The target was a DnaD domain-containing protein from Dethiobacter alkaliphilus, possibly a single domain of it, and the binder was a 74-residue minibinder.

Target sequence: MKPIDRVRGKKPERILKYVTGILYFYGVISFDGLYQILNETIEPDIDREEFQLLLDSNASLEKTPYIFKRQEDWYYDIEVADIERVLAAQKKHAEIPFRPVSEDETRLVVDEQFPRMWNNKEEAVYTWLMNKCKDVQLSIALTLEYAAEVKNGMTAEELLQKIEKQLKLGQATDEIKKMVYEFAFATPQWILKGWSAEELEKNKHQEI

Starting binder: MPPEGWGDERSVLLVKLVFALVYKFRMEGKLTEEEKRKAREYLDERLGRLPDPEESTIARVMVRQVNIAVNKSR

Computed backbone of the complex, before any changes:
């Protein structure tokens, strides 16, 4: 029996959804790191060879719905702009553990077609964009773009400058500045190992 | 009716085309395997045609939206 045939019998959809969701939170992870987390969380009946085959057969745009990429021994989310930047930033935060991510959370981020999981800060940005753009599709797309920029390490100040330039706002009001800061503060970041800055400030929802 | 100064015309077109595909899925309930393949080929081509020295963030997020929609078509 070929390895790919054995993998087909091991609930590959569940495993791929989980992996995709983990990468949504962490951005970049090694094969060994991913296999370790998989076994700690959902304990699938899959060995390393089978798991690597499953990942590599799905690490391309030819395989929907699971979009992630591989470079050398790194697997990464499609929205990651720079693997080395994410890894270097995570190394600077050695004191922060990786955010625990449940299978339910991975399912939610993988399955939502529109950002139904938006927190109230994301919804505020979307609502404000709707007022500016008068266009639902562009407002959704821009909200998603701004979140992806923060995940890639853009600071709130840098994001504000991007927004000001894109929308030709001139100098943003204090209300807009606060909205953008709170949005970035609440956005989970790969450089914070899946935590948002807000979660880290509340400090300690994490089990030791 | 794009916002004044937002992106170039090709990025707006990409957003509109992707959401047209997503809307078709929501209203019709299924995409054929050929339609899924063509959508992927189109997005792959557009990703390579949206030059950004630091990569096109908007294209990457829109590809995710297509793939979520395709996954839910089952």
């Amino acid at each position: 029996m070929k390895p790919i045939d054995r993998v087909r019998g091991k609930k590959p959809e569940r495993i791929l959804k989980y992996v995709t969701g983990i990468l949504y939170f962490y951005g970049v992870i090694s094969f060994d790191g991913l296999y370790q987390i998989l076994n700690e969380t959902i304990e699938p009946d899959i060995d390393r060879e089978e798991f690597q085959l499953l990942l590599d057969s799905n690490a391309s745009l030819e395989k929907t719905p699971y979009i992630f990429k591989r470079q050398e021994d790194w697997y990464y989310d499609i929205e990651v702009a720079d693997i080395e930047r994410v890894l270097a930033a995570q190394k600077k935060h050695a004191e922060i553990p990786f955010r625990p991510v449940s299978e339910d959370e991975t399912r939610l981020v993988v399955d939502e077609q529109f950002p139904r999981m938006w927190n109230n800060k994301e919804e505020a940005v979307y609502t404000w964009l709707m007022n500016k753009c008068k266009d639902v599709q562009l407002s959704i797309a821009l909200t998603l773009e701004y979140a992806a920029e923060v995940k890639n390490g853009m600071t709130a100040e840098e994001l504000l400058q991007k927004i000001e330039k894109q929308l030709k706002l001139g100098q943003a009001t204090d209300e807009i500045k606060k909205m953008v800061y709170e949005f970035a503060f609440a956005t989970p970041q790969w450089i914070l190992k899946g935590w948002s800055a807000e979660e880290l400030e509340k400090n300690k929802h994490q089990e030791i | 009716m794009p916002p004044e100064g937002w992106g170039d015309e090709r990025s707006v077109l990409l957003v509109k085309l992707v959401f047209a595909l997503v809307y078709k899925f929501r209203m019709e309930g299924k995409l054929t395997e050929e339609e899924k393949r063509k959508a992927r080929e189109y997005l792959d081509e557009r990703l390579g045609r949206l030059p950004d020295p630091e990569e096109s963030t908007i294209a990457r997020v829109m590809v995710r939206q297509v793939n979520i929609a395709v996954n839910k078509s089952r």

The site comprised a helical target surface, with hydrophobic L138, I140, A141, L142 and L144 among polar residues, and a neighbouring stretch bearing I67, I78 and acidic D77 and E79. The starting binder met it with its N-terminal loop and helices 1 and 3. All structures and outcomes here came from computational prediction, and none was measured in an assay. Each design introduced substitutions into the best binder so far, termed the template.

## Design 1: P3I and W6V

P3I and W6V, in the binder's N-terminal loop, left predicted performance essentially unchanged. Position 3 still packed on target C133 but exchanged L167 for L138. V6 kept tryptophan's contacts with target L138 and L142 while losing the packing and backbone hydrogen bond with Q166. Smaller hydrophobic side chains apparently served this patch adequately. The starting binder remained the template.

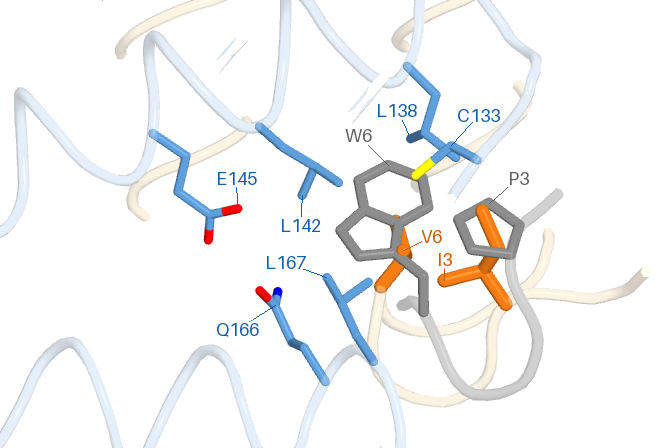
P3I and W6V near target C133, L138, L142, Q166 and L167, with old side chains in gray, new ones in orange and target residues in blue. Only one of the repeated predictions is pictured each time, with dashes for its possible hydrogen bonds; the text follows the consensus of the predictions, so the two can differ.

## Design 2: P3I and W6Y

Pairing P3I with W6Y was neutral in silico. I3 packed on target L138, and Y6 held no persistent contact. The pose shifted: binder K16 lost its salt bridge to target D135, while binder L47 and R49 formed backbone hydrogen bonds to target K69. These changes may have offset one another, and the template was retained.

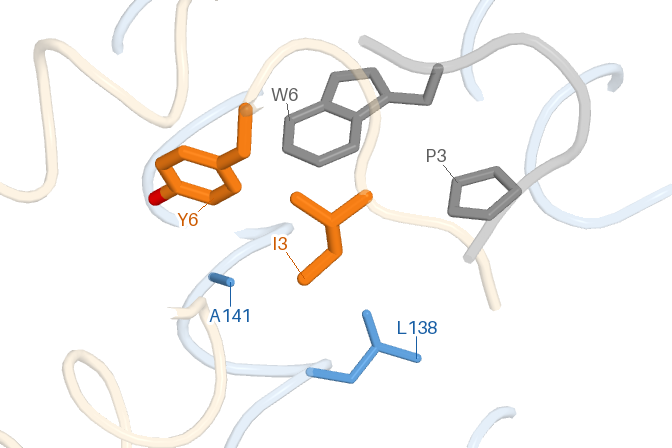
P3I and W6Y near target L138 and A141, with the old binder laid onto the new pose.

## Design 3: E35D and K38L

E35D and K38L, in helix 2, gave a predicted gain and were carried forward. Neither position had a steady target contact before or after. Elsewhere, binder E4 engaged target K165 and Q166, and W6 reached A141, while P3 left C133 and L167. Any effect was presumably indirect and could not be assigned to either substitution.

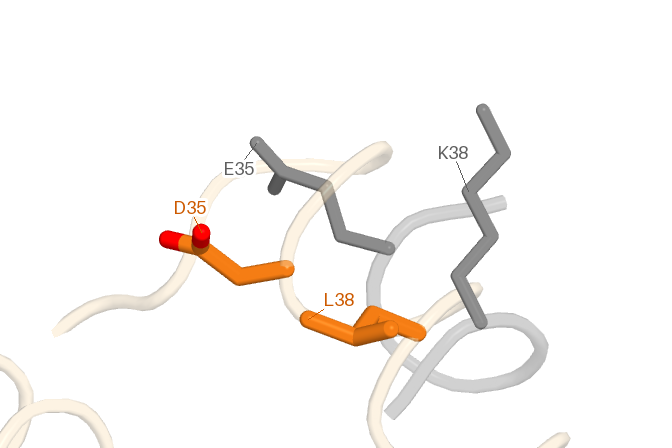
E35D and K38L, with no target residue close enough to be drawn.

## Design 4: E4N and Q65T

With E4N and Q65T, the binder underperformed severely in silico and was discarded. No reliable pose emerged. In the template, E4 formed a salt bridge with target K165, and Q65, in helix 3, hydrogen-bonded to target Q113 and packed on L144. Asparagine lacks the charge, and threonine is shorter and less suited to helices, so either could have contributed.

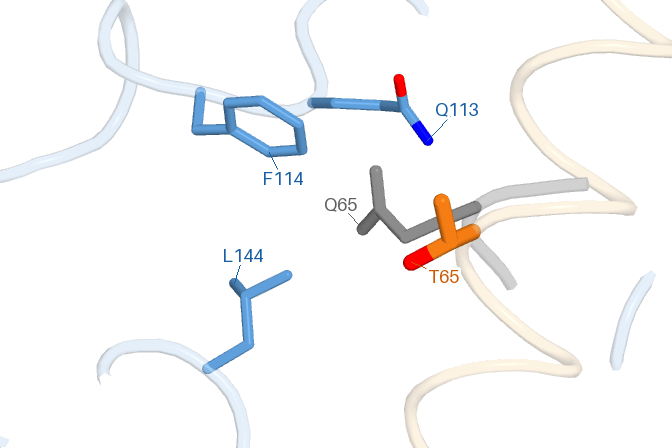
Q65T beside target Q113, F114 and L144.

## Design 5: W6F and Q65M

A large predicted loss followed W6F and Q65M, which were not kept. The model could not place the binder with confidence. W6 had packed on target L138, A141 and L142 and hydrogen-bonded to E145. Neither phenylalanine nor methionine can donate a side-chain hydrogen bond, although the earlier tolerance of valine and tyrosine at position 6 cast more suspicion on Q65M.

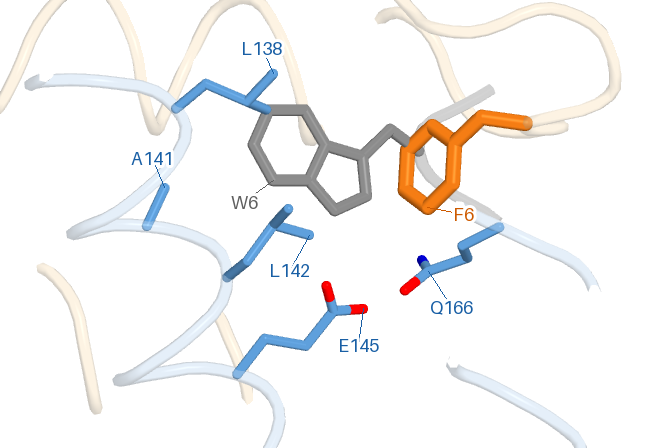
W6F near target L138, A141, L142 and E145, with the variant laid onto the earlier design's pose.

## Design 6: M1L and K30S

The binder carrying the loop substitutions M1L and K30S outperformed the template in silico and replaced it. L1 only grazed target K168, and neither M1 nor either residue at position 30 made a steady contact. Binder A20 gained packing on target Q137 and R26 a hydrogen bond to the E112 backbone, while Q65 lost its backbone hydrogen bond to Q113. The substituted residues' own contacts did little to explain the gain.

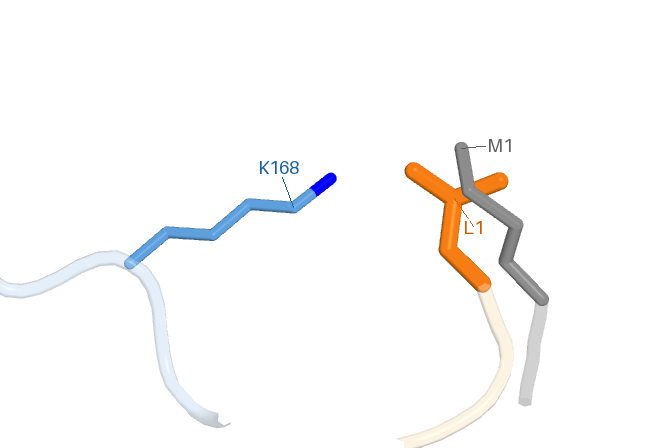
M1L beside target K168.

## Design 7: K16W and N67F

K16W in helix 1 and N67F in helix 3 produced a predicted loss and were dropped. W16 packed on target Q137 and L138 in place of lysine's salt bridge to D135. F67 lay against target P65, Y66 and I67 but lacked asparagine's hydrogen bond to the T64 backbone. The added aromatic packing may not have compensated for the polar interactions, though the two effects were not separated.

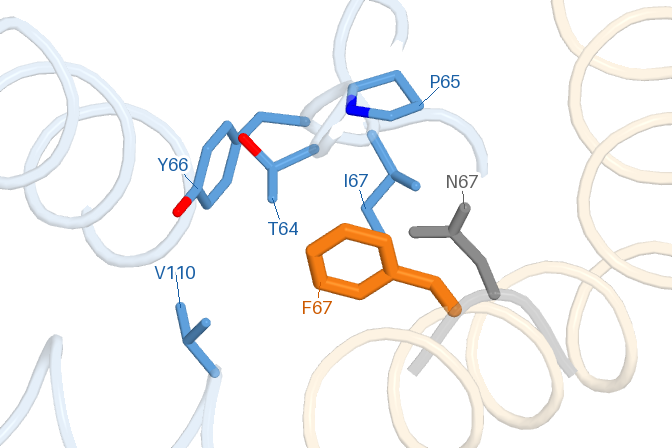
N67F near target T64, P65, Y66 and I67.

## Design 8: V12N

V12N alone caused a large predicted loss, so the template stood. Neither residue at this helix 1 position contacted the target steadily, yet binder A20 lost target Q137 and R26 lost its bond to E112. Asparagine is polar and a poor helix former, and it may have disturbed the packing that positions helix 1.

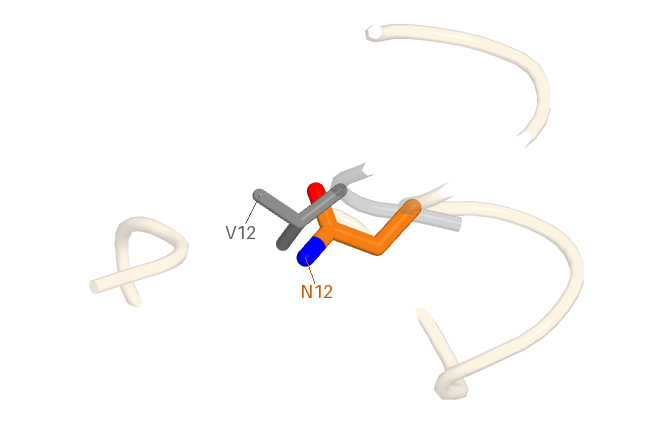
V12N, with no target residue close enough to be drawn.

## Design 9: L50D and P53S

L50D and P53S, in the loop before helix 3, underperformed by a wide margin in silico and were rejected. No dependable pose was obtained. L50 had packed on target I78, and P53 had lightly touched A81. Placing a carboxylate near hydrophobic I78 and acidic D77 and E79 was plausibly unfavorable, and removing the proline may have loosened the loop.

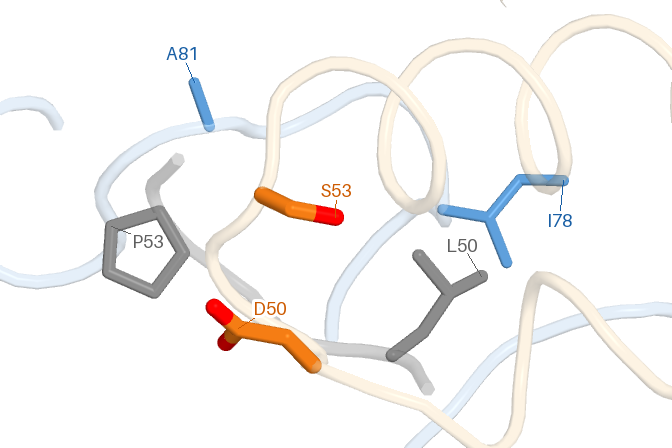
L50D and P53S near target I78 and A81, with the variant laid onto the earlier design's pose.

## Design 10: E4D and N71K

E4D with N71K led to a large predicted loss and was not adopted. The binder's placement became uncertain. Aspartate kept the charge with which E4 had paired with target K165 but shortened its reach. N71, in helix 3, had packed on target T64 and P65 and hydrogen-bonded to the T64 backbone, a close fit that a long lysine might not reproduce.

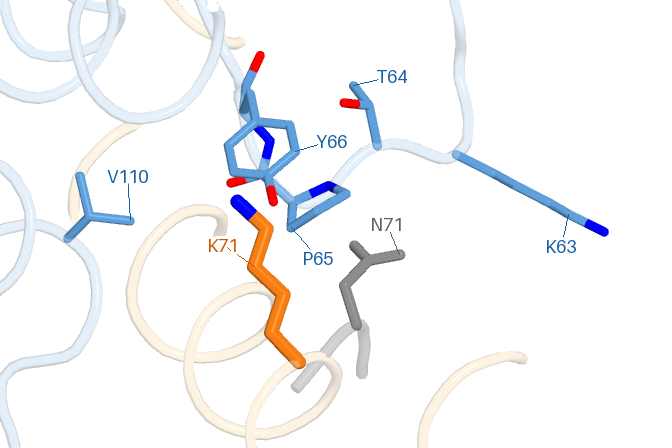
N71K near target K63, T64 and P65, with the variant laid onto the earlier design's pose.

## Design 11: V63P and Q65M

The helix 3 pair V63P and Q65M fell far below the template in silico and was set aside. Position 63 contacted the target only marginally, before and after. Q65 had packed on target F114 and L144, whereas M65 met Q137, I140, A141 and L144 in a shifted pose. Proline probably distorted the helix, but Q65M had also featured in an earlier loss.

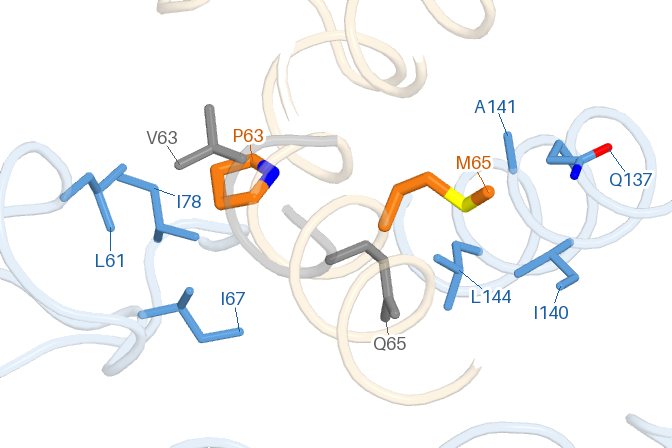
V63P and Q65M near target I67, I78, Q137, I140, A141 and L144.

## Design 12: R46Y

R46Y, in helix 2, yielded a large predicted gain and entered the template. Neither arginine nor tyrosine had a steady target contact. Binder P3 gained packing on target L138, and E4 gained packing and a backbone-to-backbone hydrogen bond with Q166. Tyrosine may have stabilized the binder's own fold, but the contacts did not establish a mechanism.

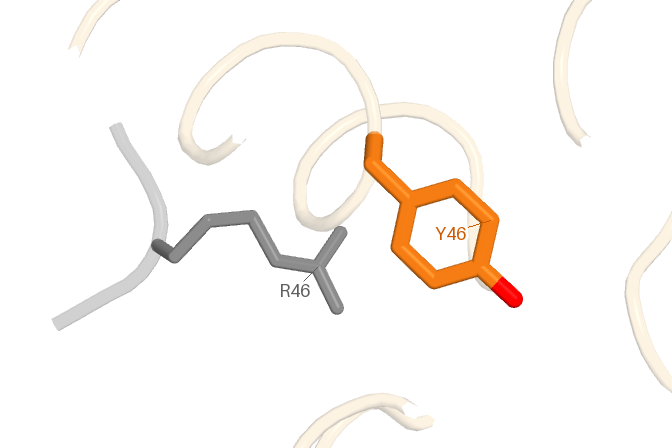
R46Y, with the old binder laid onto the new pose and no target residue close enough to be drawn.

## Design 13: E4F

E4F made no appreciable difference in silico and was not carried forward. E4 had packed on target K165 and Q166. F4 instead packed on L138, L142 and L167 and kept a backbone hydrogen bond to Q166, while binder P3 lost its packing on L138, L142 and Q166. Phenylalanine apparently took over the patch from proline, showing that position 4 did not need a charge in this template.

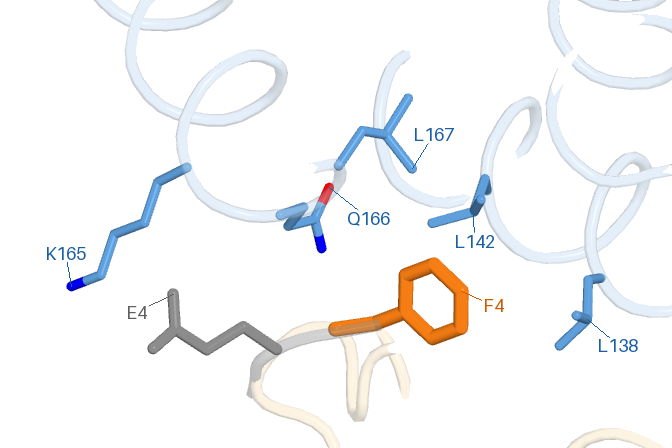
E4F among target L138, L142, K165, Q166 and L167.

## Design 14: R60H and Q65I

Together, R60H and Q65I in helix 3 underperformed in silico, leaving the template in place. R60 had packed on target E79 and A81 and hydrogen-bonded to the E79 backbone. H60 bonded to the I78 backbone instead and lost A81, while I65 kept the packing on target F114 and L144. Histidine, shorter and largely neutral, may have suited this acidic region less well, although a cost from I65 could not be excluded.

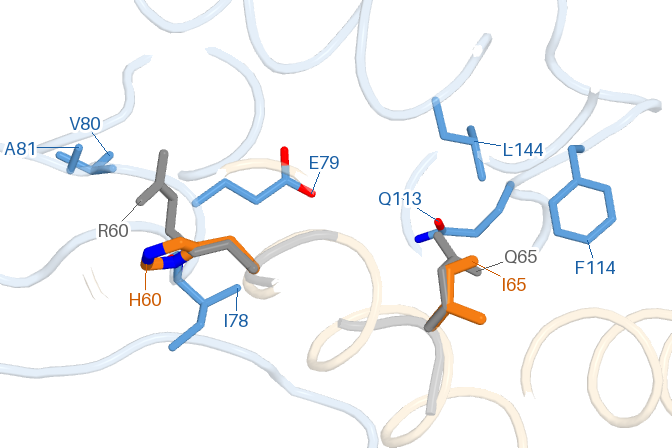
R60H and Q65I near target I78, E79, A81, F114 and L144.

## Design 15: V22D and N67V

V22D in helix 1 and N67V in helix 3 performed on a par with the template in silico and were not retained. D22 kept only a trace of valine's packing on target F114. V67 packed on target L61 and I67 without asparagine's hydrogen bonds to the L61 and T64 backbone, suggesting that those bonds were dispensable.

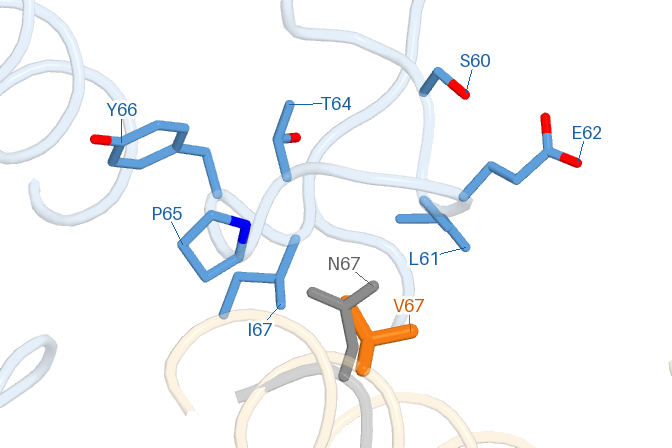
N67V near target L61, T64 and I67.

## Final design and target preferences

Design 12 was the best overall. It carried M1L, K30S, E35D, K38L and R46Y, far outperformed the starting binder in silico and had a confidently predicted interface.

Final binder: LPPEGWGDERSVLLVKLVFALVYKFRMEGSLTEEDKRLAREYLDEYLGRLPDPEESTIARVMVRQVNIAVNKSR

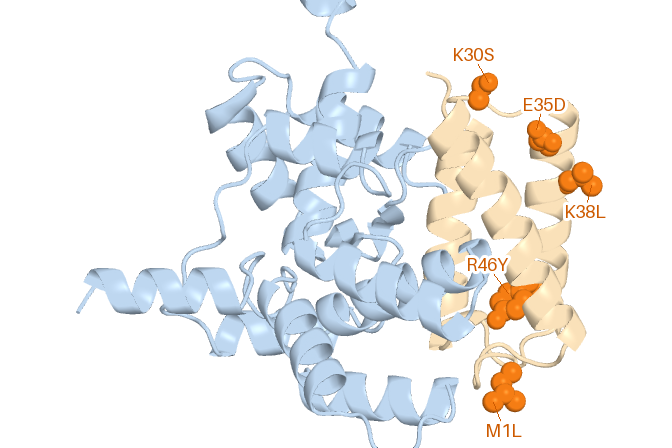
The final complex, with the target in pale blue, the binder in pale orange and side chains that differ from the start as orange spheres.

The predictions favored hydrophobic cover of the target's helical surface, supplied by binder P3 and W6 on L138 and L142, F19 on I140, A141 and L144, I58 on A141, and V61 on L144. Around this core, they favored basic side chains facing target acids: K16 at D135, R60 at E79, R64 at D77 and E79, and K72 at D111. Binder T57 hydrogen-bonded to target E149, and N71 to the T64 backbone. Several of these positions were never varied, so their roles rest on the modelled structure.

Binder positions 3, 4, 6, 22 and 67 tolerated some changes. The predictions favored keeping Q65 against target F114 and L144, since every design replacing it underperformed, though always alongside another substitution. They argued against asparagine at position 12 and, less conclusively, against proline within helix 3, aspartate at 50, lysine at 71 and paired aromatics at 16 and 67. Every predicted gain came from positions with little or no target contact, most clearly Y46, so the favored approach was to preserve the binding face and refine the scaffold behind it.